An antibody Fv against a YlbF family regulator

The antibody covered a largely helical surface on a YlbF family regulator from a candidate division WWE3 bacterium. Acidic and basic side chains lay close together there, among polar and hydrophobic ones. All structures and effects on binding described here were computed, and none was measured in a laboratory.

Target sequence: MTASLTAKQIKEKIQSYQAELEELTQKYNELVKKGGGGRVIHEDAASEYKFFKRKVLEGRIKLTEEIIDEYQNLLEN

Starting design: VH: EVQLVESGGGLVQPGGSLRLSCAASGFDIGKYAMHWVRQAPGKGLEWVAGISSDGSDTYYADSVKGRFTISADTSKNTAYLQMNSLRAEDTAVYYCARDRSQSLNYFKYWGQGTLVTVSS VL: DIQMTQSPSSLSASVGDRVTITCRASQDIDDKLAWYQQKPGKAPKLLISWAETLASGVPSRFSGSGSGTDFTLTISSLQPEDFATYYCQQHYAFPLTFGQGTKVEIK

Co-folded model of the target and the binder:
């Protein structure tokens, strides 16, 4: 493979992970709109589950951002 | 490569209007929230306005609400800040900034800034 | 609106020093806190998001900590290129707000 083909493959990976980030962010925003963007956990099981789901989505968002950044750094090398 | 280039700054009299442009390259502006952040000479950063990736939601700092309008034109891959009824306190370097996605609200990519001076 | 208060407003330090900058939010913002570095005539550069997540390409001597209302940026061993102004920014709610900045000067 040539260096230019490698750059193209890296850009395709970035696009794929950016699409994942968009999907995760949309799910996160919908969850926040529907019942709580705050840290306060209400006293019922449904509120505890929404808080947990929100934290899981935040973790996936952070990881996806890190992967995108790593691929971006490869383009700059 | 992600790049943002602001233009349209200049000298304007109080009460005047100015439109800033933020030309984007290396990405589709319609997939990211876009923001304007300003900095008065010798002062700190102040967030001014934001627009959601699909353009359906706009947000403004109280200091500019009713006077400034953020917009985006996906066909030109450009965001805009229409500034009306300008005041001396609007004098600043104006940066455009891109969200990481649709609404994470922190900014890795910034333009170089364009200076707006409001003075008689 | 969520007010962000940085401390100190300025400091003088020597190369190799450990530098600590604090940021306090007027209400609980979870971990939704970013840190930026800005040099004269340049746009801000993202250092940290989510209170503790180091942006790619940022040296490991930078670290962030905190949650809720109290946050800290630490530079473990100050380098000549670290003399700049540092801003915190909450990314929890609109309107987005920055701290007033902390200028780090060489001494």
């Amino acid at each position: 493979m040539t260096a230019s083909l490698t750059a193209k493959q890296i850009k395709e990976k970035i696009q794929s992970y950016q699409a994942e980030l968009e999907e995760l962010t949309q799910k996160y925003n919908e969850l926040v709109k529907k019942g709580g963007g705050g840290r306060v956990i209400h006293e019922d099981a449904a509120s505890e589950y929404k808080f947990f789901k929100r934290k899981v989505l935040e973790g996936r968002i952070k990881l996806t951002e890190e992967i995108i950044d790593e691929y971006q750094n490869l383009l700059e090398n | 490569e992600v790049q943002l280039v602001e233009s349209g700054g200049g000298l304007v009299q109080p009460g005047g209007s100015l439109r800033l442009s933020c030309a984007a390259s290396g990405f589709d502006i319609g997939k990211y929230a876009m923001h304007w952040v300003r900095q008065a000479p010798g002062k700190g950063l102040e967030w001014v306005a934001g627009i959601s990736s699909d353009g359906s939601d706009t947000y403004y700092a109280d200091s500019v609400k009713g006077r400034f309008t953020i917009s985006a034109d996906t066909s030109k891959n450009t965001a805009y800040l229409q500034m009306n009824s300008l005041r001396a306190e609007d004098t600043a370097v104006y940066y455009c900034a891109r969200d990481r996605s649709q609404s994470l609200n922190y900014f890795k990519y910034w333009g170089q800034g364009t200076l707006v001076t409001v003075s008689s | 609106d969520i007010q962000m208060t940085q401390s100190p407003s300025s400091l003088s330090a020597s190369v190799g020093d450990r530098v600590t900058i604090t940021c306090r939010a007027s209400q609980d913002i979870d971990d939704k806190l970013a840190w930026y570095q800005q040099k004269p005539g340049k746009a801000p550069k993202l250092l940290i998001s989510w209170a503790e997540t180091l942006a790619s390409g940022v040296p490991s001597r930078f670290s962030g900590s905190g949650s809720g209302t109290d946050f800290t940026l630490t530079i473990s061993s100050l380098q000549p290129e670290d003399f700049a102004t540092y801003y915190c920014q909450q990314h929890y709610a609109f309107p987005l707000t920055f701290g007033q900045g902390t200028k780090v000067e060489i001494k």

Numbering runs sequentially along each chain and follows no antibody scheme. At the start, the third heavy-chain loop met target Leu21, Thr25, Ile61, Glu65 and Asp69, while the light-chain loops covered target Arg54, Lys55, Glu58 and Lys62.

The first design had asparagine in place of heavy-chain Ser101, with glutamate, asparagine and aspartate in place of light-chain Asp30, Asp31 and Glu52. The prediction flagged a possible affinity gain, and these substitutions were kept. Light-chain Asn31 removed a negative charge near target Glu58, which may have eased repulsion, while light-chain Asp52 took over the salt bridge to target Lys62. Light-chain Glu30 preserved the bridges to target Arg54 and Lys55, and heavy-chain Asn101 added a hydrogen bond to the backbone of target Leu21. No single substitution could be credited.

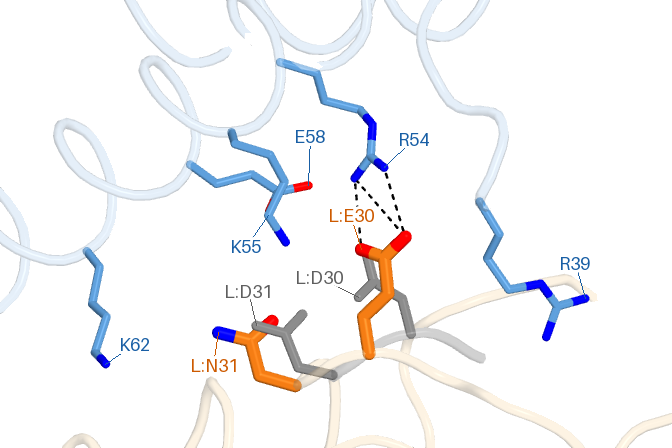
Glutamate and asparagine in place of light-chain Asp30 and Asp31, with old side chains gray, new ones orange, and target residues including Arg54, Lys55, Glu58 and Lys62 blue. Each close-up shows one of several predicted models, with close polar atoms joined by dashes; a bond that most other predictions lack is treated as absent in the text.

The second design had leucine in place of heavy-chain Tyr106, with glycine and methionine in place of light-chain Asp28 and Leu54. In predicted binding, the advantage stayed with the best design so far. Leucine could not reproduce the tyrosine's hydrogen bond to target Glu65, a plausible cost even though neighboring residues gained contacts with that glutamate. The light-chain positions lost only marginal contacts.

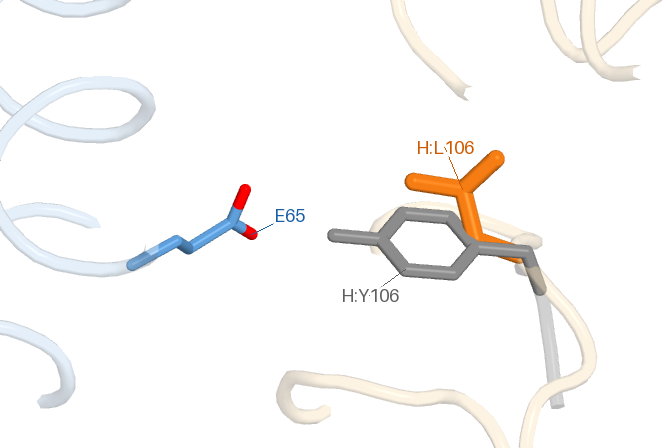
Leucine in place of heavy-chain Tyr106, with target Glu65.

The third design had tryptophan in place of heavy-chain Asp57 and asparagine in place of both heavy-chain Arg100 and Tyr106. These substitutions made predicted binding weaker. The arginine had lain against target Glu65 and paired with target Asp69, and the tyrosine had hydrogen-bonded to the same glutamate. Short, neutral asparagines seemed poor replacements, but the complex was too uncertain for new contacts to be assigned.

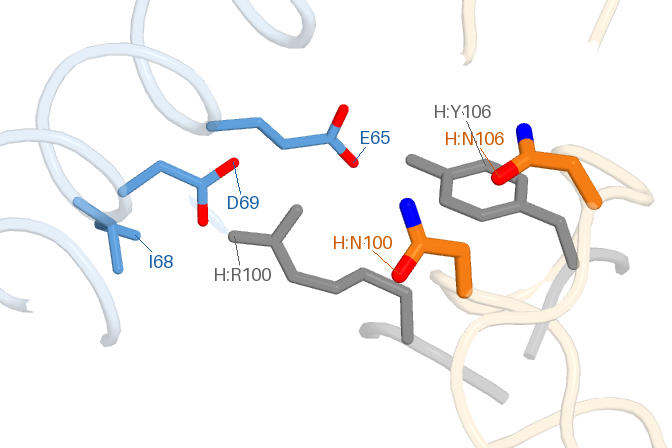
Asparagine in place of heavy-chain Arg100 and Tyr106, with target Glu65, Ile68 and Asp69.

The fourth design had histidine and isoleucine in place of heavy-chain Arg100 and Ser103, with aspartate and tryptophan in place of light-chain Gln27 and Asp52. An antibody taking these on was expected to engage the target less well. No reliable binding geometry emerged. Removing the charged partners of target Asp69 and Lys62 offered a possible explanation, since histidine is mostly neutral and tryptophan uncharged.

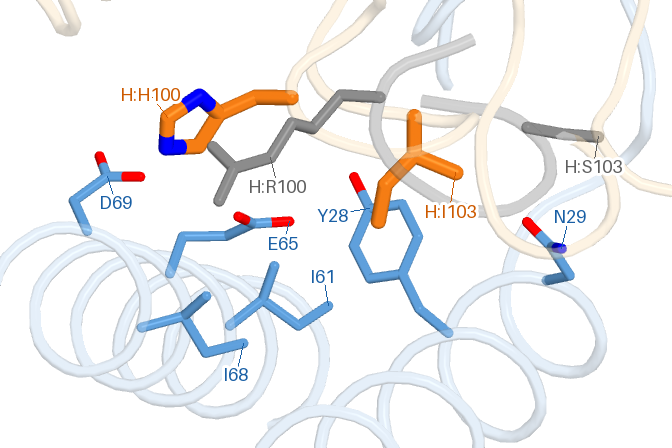
Histidine and isoleucine in place of heavy-chain Arg100 and Ser103, with target Tyr28, Asn29, Glu65 and Asp69.

The fifth design had asparagine in place of heavy-chain Tyr32, with threonine and arginine in place of light-chain Asp28 and Ser56. Modelling signalled a possible affinity loss. The arginine reached target Glu76 to form a salt bridge, but the serine's backbone hydrogen bond to target Asp69 disappeared, as did the packing of heavy-chain Arg100 against target Glu65. The other substituted positions lost glancing contacts. The new charge pair apparently did not compensate.

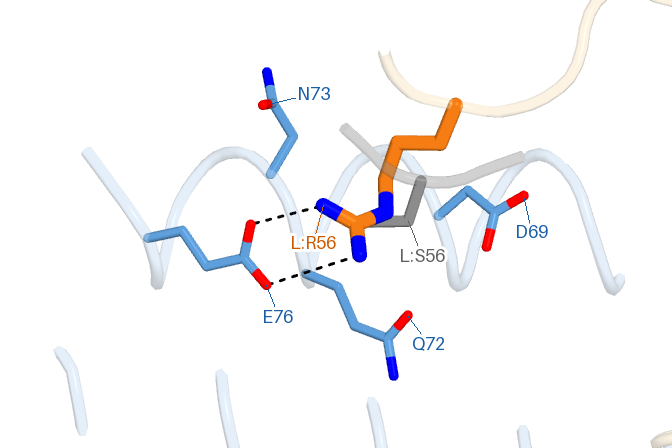
Arginine in place of light-chain Ser56, with target Asp69, Gln72, Asn73 and Glu76.

The sixth design had alanine and phenylalanine in place of heavy-chain Ser103 and Leu104, with serine in place of light-chain Thr53. Against the best design so far, it held the predicted advantage and was carried forward. The antibody shifted on the target. Whereas the leucine had rested on target Thr25 and Tyr28, the phenylalanine spanned target Tyr28, Glu58 and Ile61, and the alanine also met that tyrosine. Light-chain Ser53 retained a hydrogen bond to target Glu66. Better nonpolar packing probably contributed, although no substitution was tested alone.

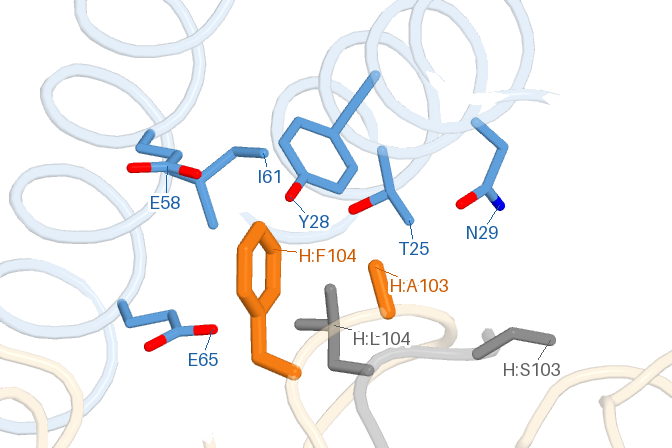
Alanine and phenylalanine in place of heavy-chain Ser103 and Leu104, with target Thr25, Tyr28, Glu58 and Ile61.

The seventh design had phenylalanine in place of heavy-chain Asn101, with alanine and glutamine in place of light-chain Glu30 and Leu54. Together they made computed binding much weaker. In a shifted complex, the new ring lay against target Gln18 and Leu21, but the hydrogen bond the asparagine had by then formed with target Glu65 was gone. Alanine also gave up the salt bridges to target Arg54 and Lys55. The added hydrophobic contact seemed a poor exchange for these polar pairings.

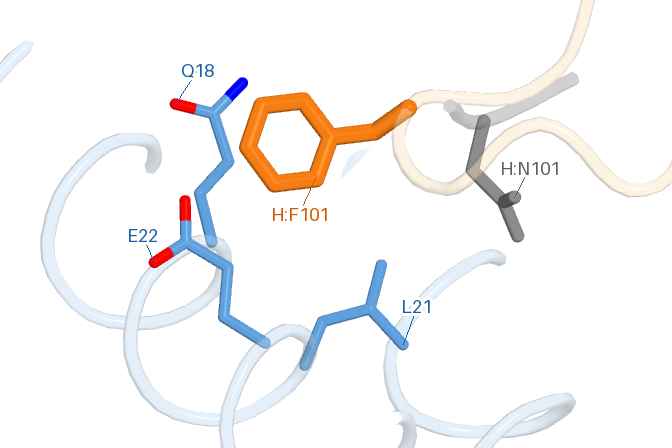
Phenylalanine in place of heavy-chain Asn101, with target Gln18, Leu21 and Glu22 and the earlier antibody superimposed on the new pose.

The eighth design had leucine in place of heavy-chain Lys108, with tyrosine and arginine in place of light-chain Asn31 and Ser56. With these adopted, engagement was predicted to be greatly impaired. Leucine lost the lysine's salt bridge to target Asp69 and hydrogen bond to target Gln72, although the arginine bonded to that glutamine instead. The tyrosine only grazed the target, and heavy-chain Phe104 lost contact with target Glu58. The cost could not be assigned to one position.

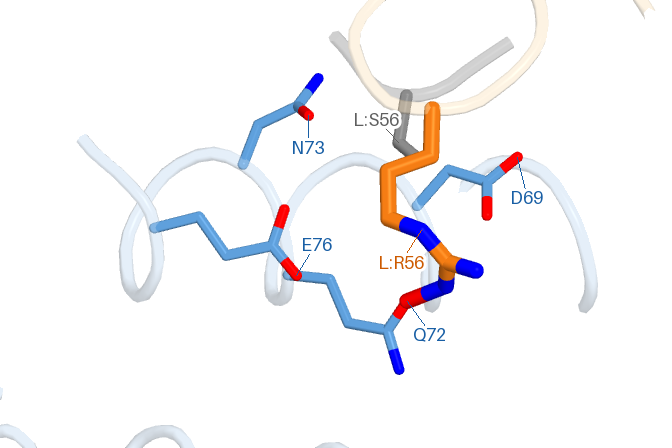
Arginine in place of light-chain Ser56, with target Asp69, Gln72, Asn73 and Glu76.

The ninth design had threonine, phenylalanine, asparagine and serine in place of light-chain Asp52, Leu54, Ser56 and Tyr92. The prediction flagged a possible large loss of affinity. Neutral threonine removed a like charge near target Glu66 but also the salt bridge to target Lys62. The same loop lost its packing against target Glu66 and Asp69, and light-chain Trp50 its hydrogen bond to target Glu65. This loosening apparently outweighed salt bridges gained elsewhere.

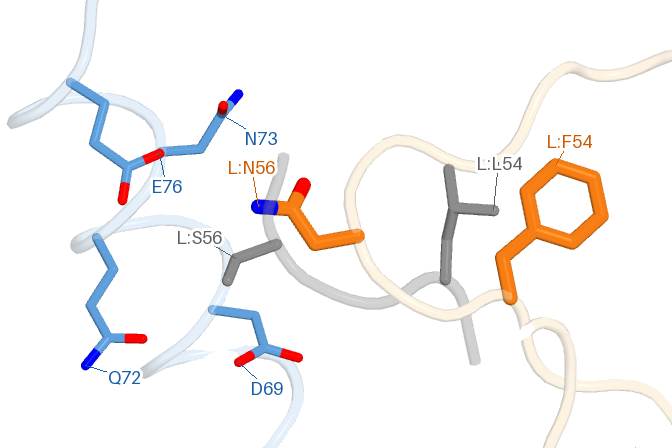
Phenylalanine and asparagine in place of light-chain Leu54 and Ser56, with target Asp69, Gln72, Asn73 and Glu76.

The tenth design had isoleucine and serine in place of heavy-chain Asn101 and Tyr106, with glutamate in place of light-chain Tyr92. The computed comparison favored the best design so far by a wide margin. Both heavy-chain residues had hydrogen-bonded to target Glu65. Isoleucine offered no side-chain donor and serine far less reach, a plausible explanation, though the antibody could not be placed with confidence.

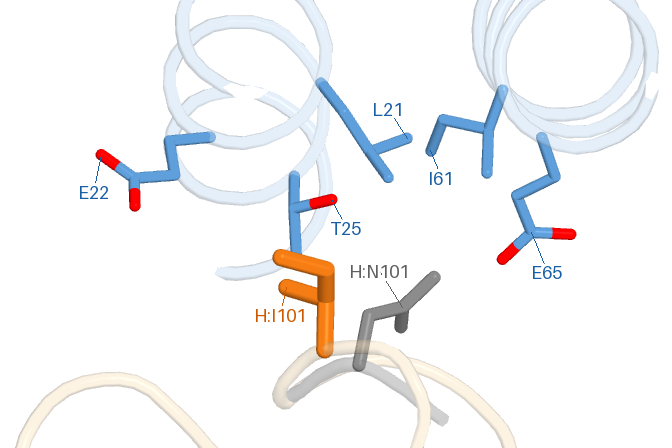
Isoleucine in place of heavy-chain Asn101, with target Leu21, Thr25, Ile61 and Glu65.

The eleventh design had proline and glycine in place of heavy-chain Asp28 and Asp54, with glutamine in place of light-chain Ala55. These substitutions made predicted binding stronger and were retained. Neither heavy-chain position held a steady target contact before or after, and the glutamine, like the alanine, merely brushed target Asp69. A salt bridge appeared between heavy-chain Lys31 and target Glu22, but the substituted residues' own contacts did not explain the gain.

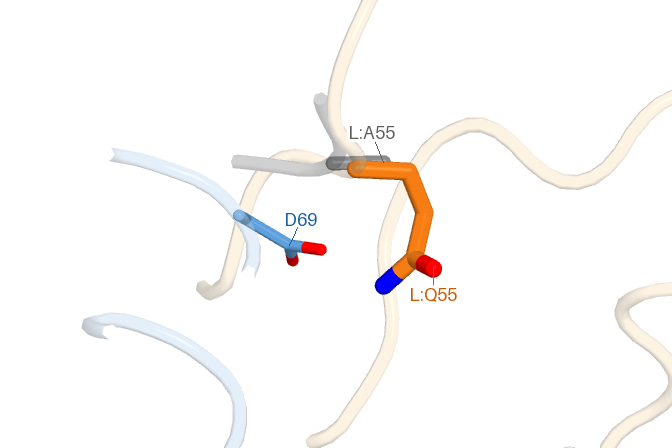
Glutamine in place of light-chain Ala55, with target Asp69.

The twelfth design had isoleucine in place of heavy-chain Ala103, with asparagine, arginine and aspartate in place of light-chain Asp28, Asp52 and Ser53. An antibody carrying these was expected to engage the target far less well. Light-chain Asp53 took over the salt bridge to target Lys62, but the serine's contacts with target Glu66 vanished, as did the bond from light-chain Trp50 to target Glu65. Isoleucine added contact with target Thr25, and the antibody shifted, perhaps because of that bulk or the rearranged charges.

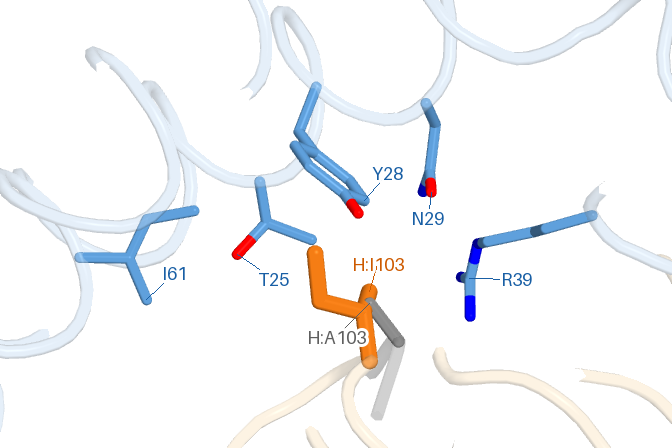
Isoleucine in place of heavy-chain Ala103, with target Thr25, Tyr28 and Asn29.

The thirteenth design had lysine and leucine in place of heavy-chain Arg100 and Phe104, with glycine in place of light-chain Ser56. Modelling pointed to a possible affinity loss. Lysine kept the salt bridge to target Asp69 but lost the arginine's packing against target Glu65 and hydrogen bond to its backbone. Leucine retained target Tyr28 without reaching target Glu58 or Ile61, and glycine gave up the bond to target Gln72. Preserving charge and hydrophobicity seemed insufficient without the matching shapes.

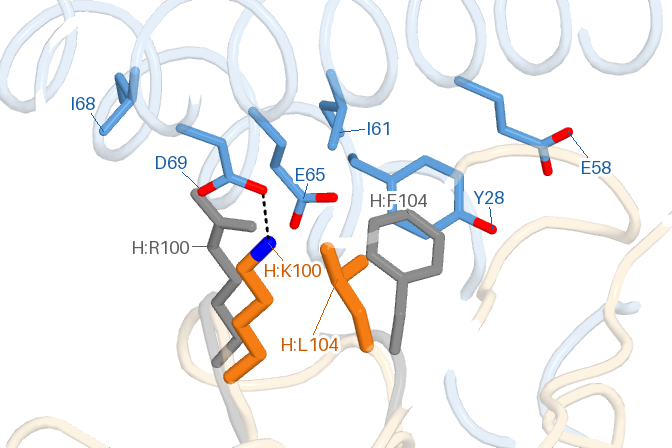
Lysine and leucine in place of heavy-chain Arg100 and Phe104, with target Tyr28, Glu58, Ile61, Glu65 and Asp69.

The fourteenth design had alanine in place of heavy-chain Lys108, with tyrosine and serine in place of light-chain His91 and Ala93. Predicted binding favored it over the best design so far, which it replaced. None of these positions contacted the target steadily before or after, the lysine having already lost its earlier partners. Heavy-chain Asn101 and Ala103 now packed against target Thr25, and heavy-chain Gln102 hydrogen-bonded to it, suggesting an indirect effect on how the loop was seated.

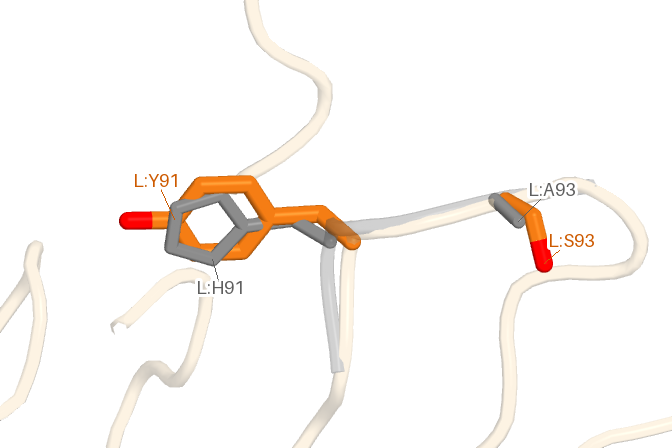
Tyrosine and serine in place of light-chain His91 and Ala93, with no target residue near enough to draw.

The fifteenth design had arginine and tyrosine in place of heavy-chain Tyr32 and Arg100, with isoleucine in place of light-chain Leu54. These substitutions made modelled binding much weaker. The new arginine paired with target Glu22, and the new tyrosine still lay against target Glu65 but could not form a salt bridge with target Asp69. The antibody shifted, and heavy-chain Gln102 and Ala103 lost their contacts with target Thr25, probably adding to the cost.

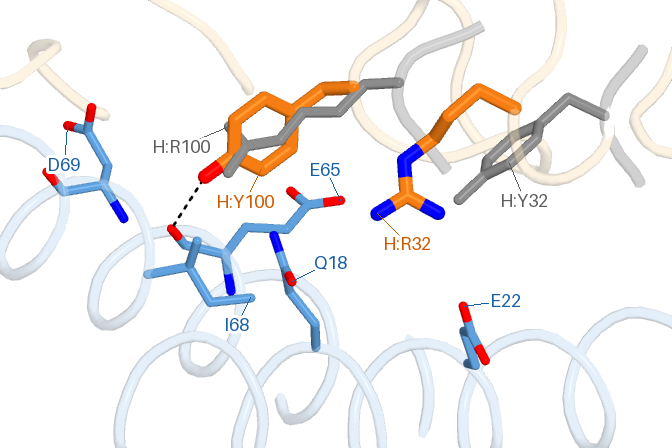
Arginine and tyrosine in place of heavy-chain Tyr32 and Arg100, with target Gln18, Glu22, Glu65 and Asp69.

The fourteenth design was the best overall, combining its own substitutions with those of the first, sixth and eleventh. It was predicted to bind far better than the starting antibody, and its interface was modelled with confidence.

Final design: VH: EVQLVESGGGLVQPGGSLRLSCAASGFPIGKYAMHWVRQAPGKGLEWVAGISSGGSDTYYADSVKGRFTISADTSKNTAYLQMNSLRAEDTAVYYCARDRNQAFNYFAYWGQGTLVTVSS VL: DIQMTQSPSSLSASVGDRVTITCRASQDIENKLAWYQQKPGKAPKLLISWADSLQSGVPSRFSGSGSGTDFTLTISSLQPEDFATYYCQQYYSFPLTFGQGTKVEIK

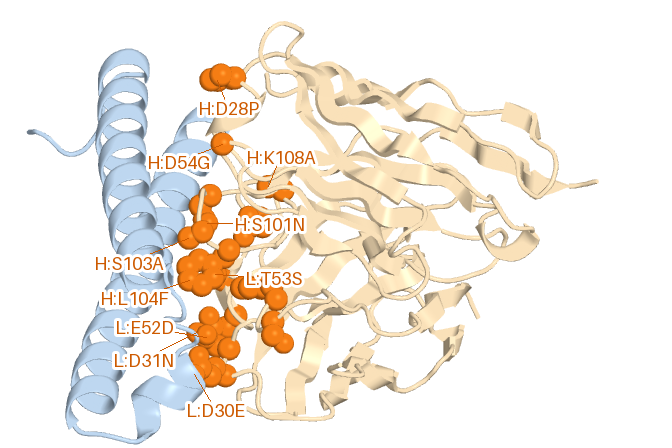
The whole final complex, with the target pale blue, the antibody pale orange and side chains that differ from the start as orange spheres.

On this target, the predictions favored a heavy-chain loop that combined polar recognition with close packing. Heavy-chain Arg100 supplied a positive charge for target Asp69 and a bond to the backbone of target Glu65, while heavy-chain Asn101 and Tyr106 also hydrogen-bonded to that glutamate. Small heavy-chain Ala103 fitted against target Thr25, and aromatic heavy-chain Phe104 covered target Tyr28 and Ile61. In the light chain, the favored arrangement set acidic Glu30 and Asp52 against the target's Arg54, Lys55 and Lys62. Light-chain Lys32 paired with target Glu58, light-chain Trp50 lay across target Glu58 and Lys62, and the small, polar light-chain Ser53 and Ser56 bonded to target Glu66 and Gln72.

The predictions disfavored designs that replaced heavy-chain Arg100, removed hydrogen-bond partners of target Glu65, put isoleucine at heavy-chain position 103, or gave up light-chain Glu30, Asp52, Leu54 or Ser56. Because substitutions always came in groups, each preference remained an inference. New salt bridges did not rescue designs that lost established contacts, whereas some substitutions with little or no target contact accompanied better predicted binding.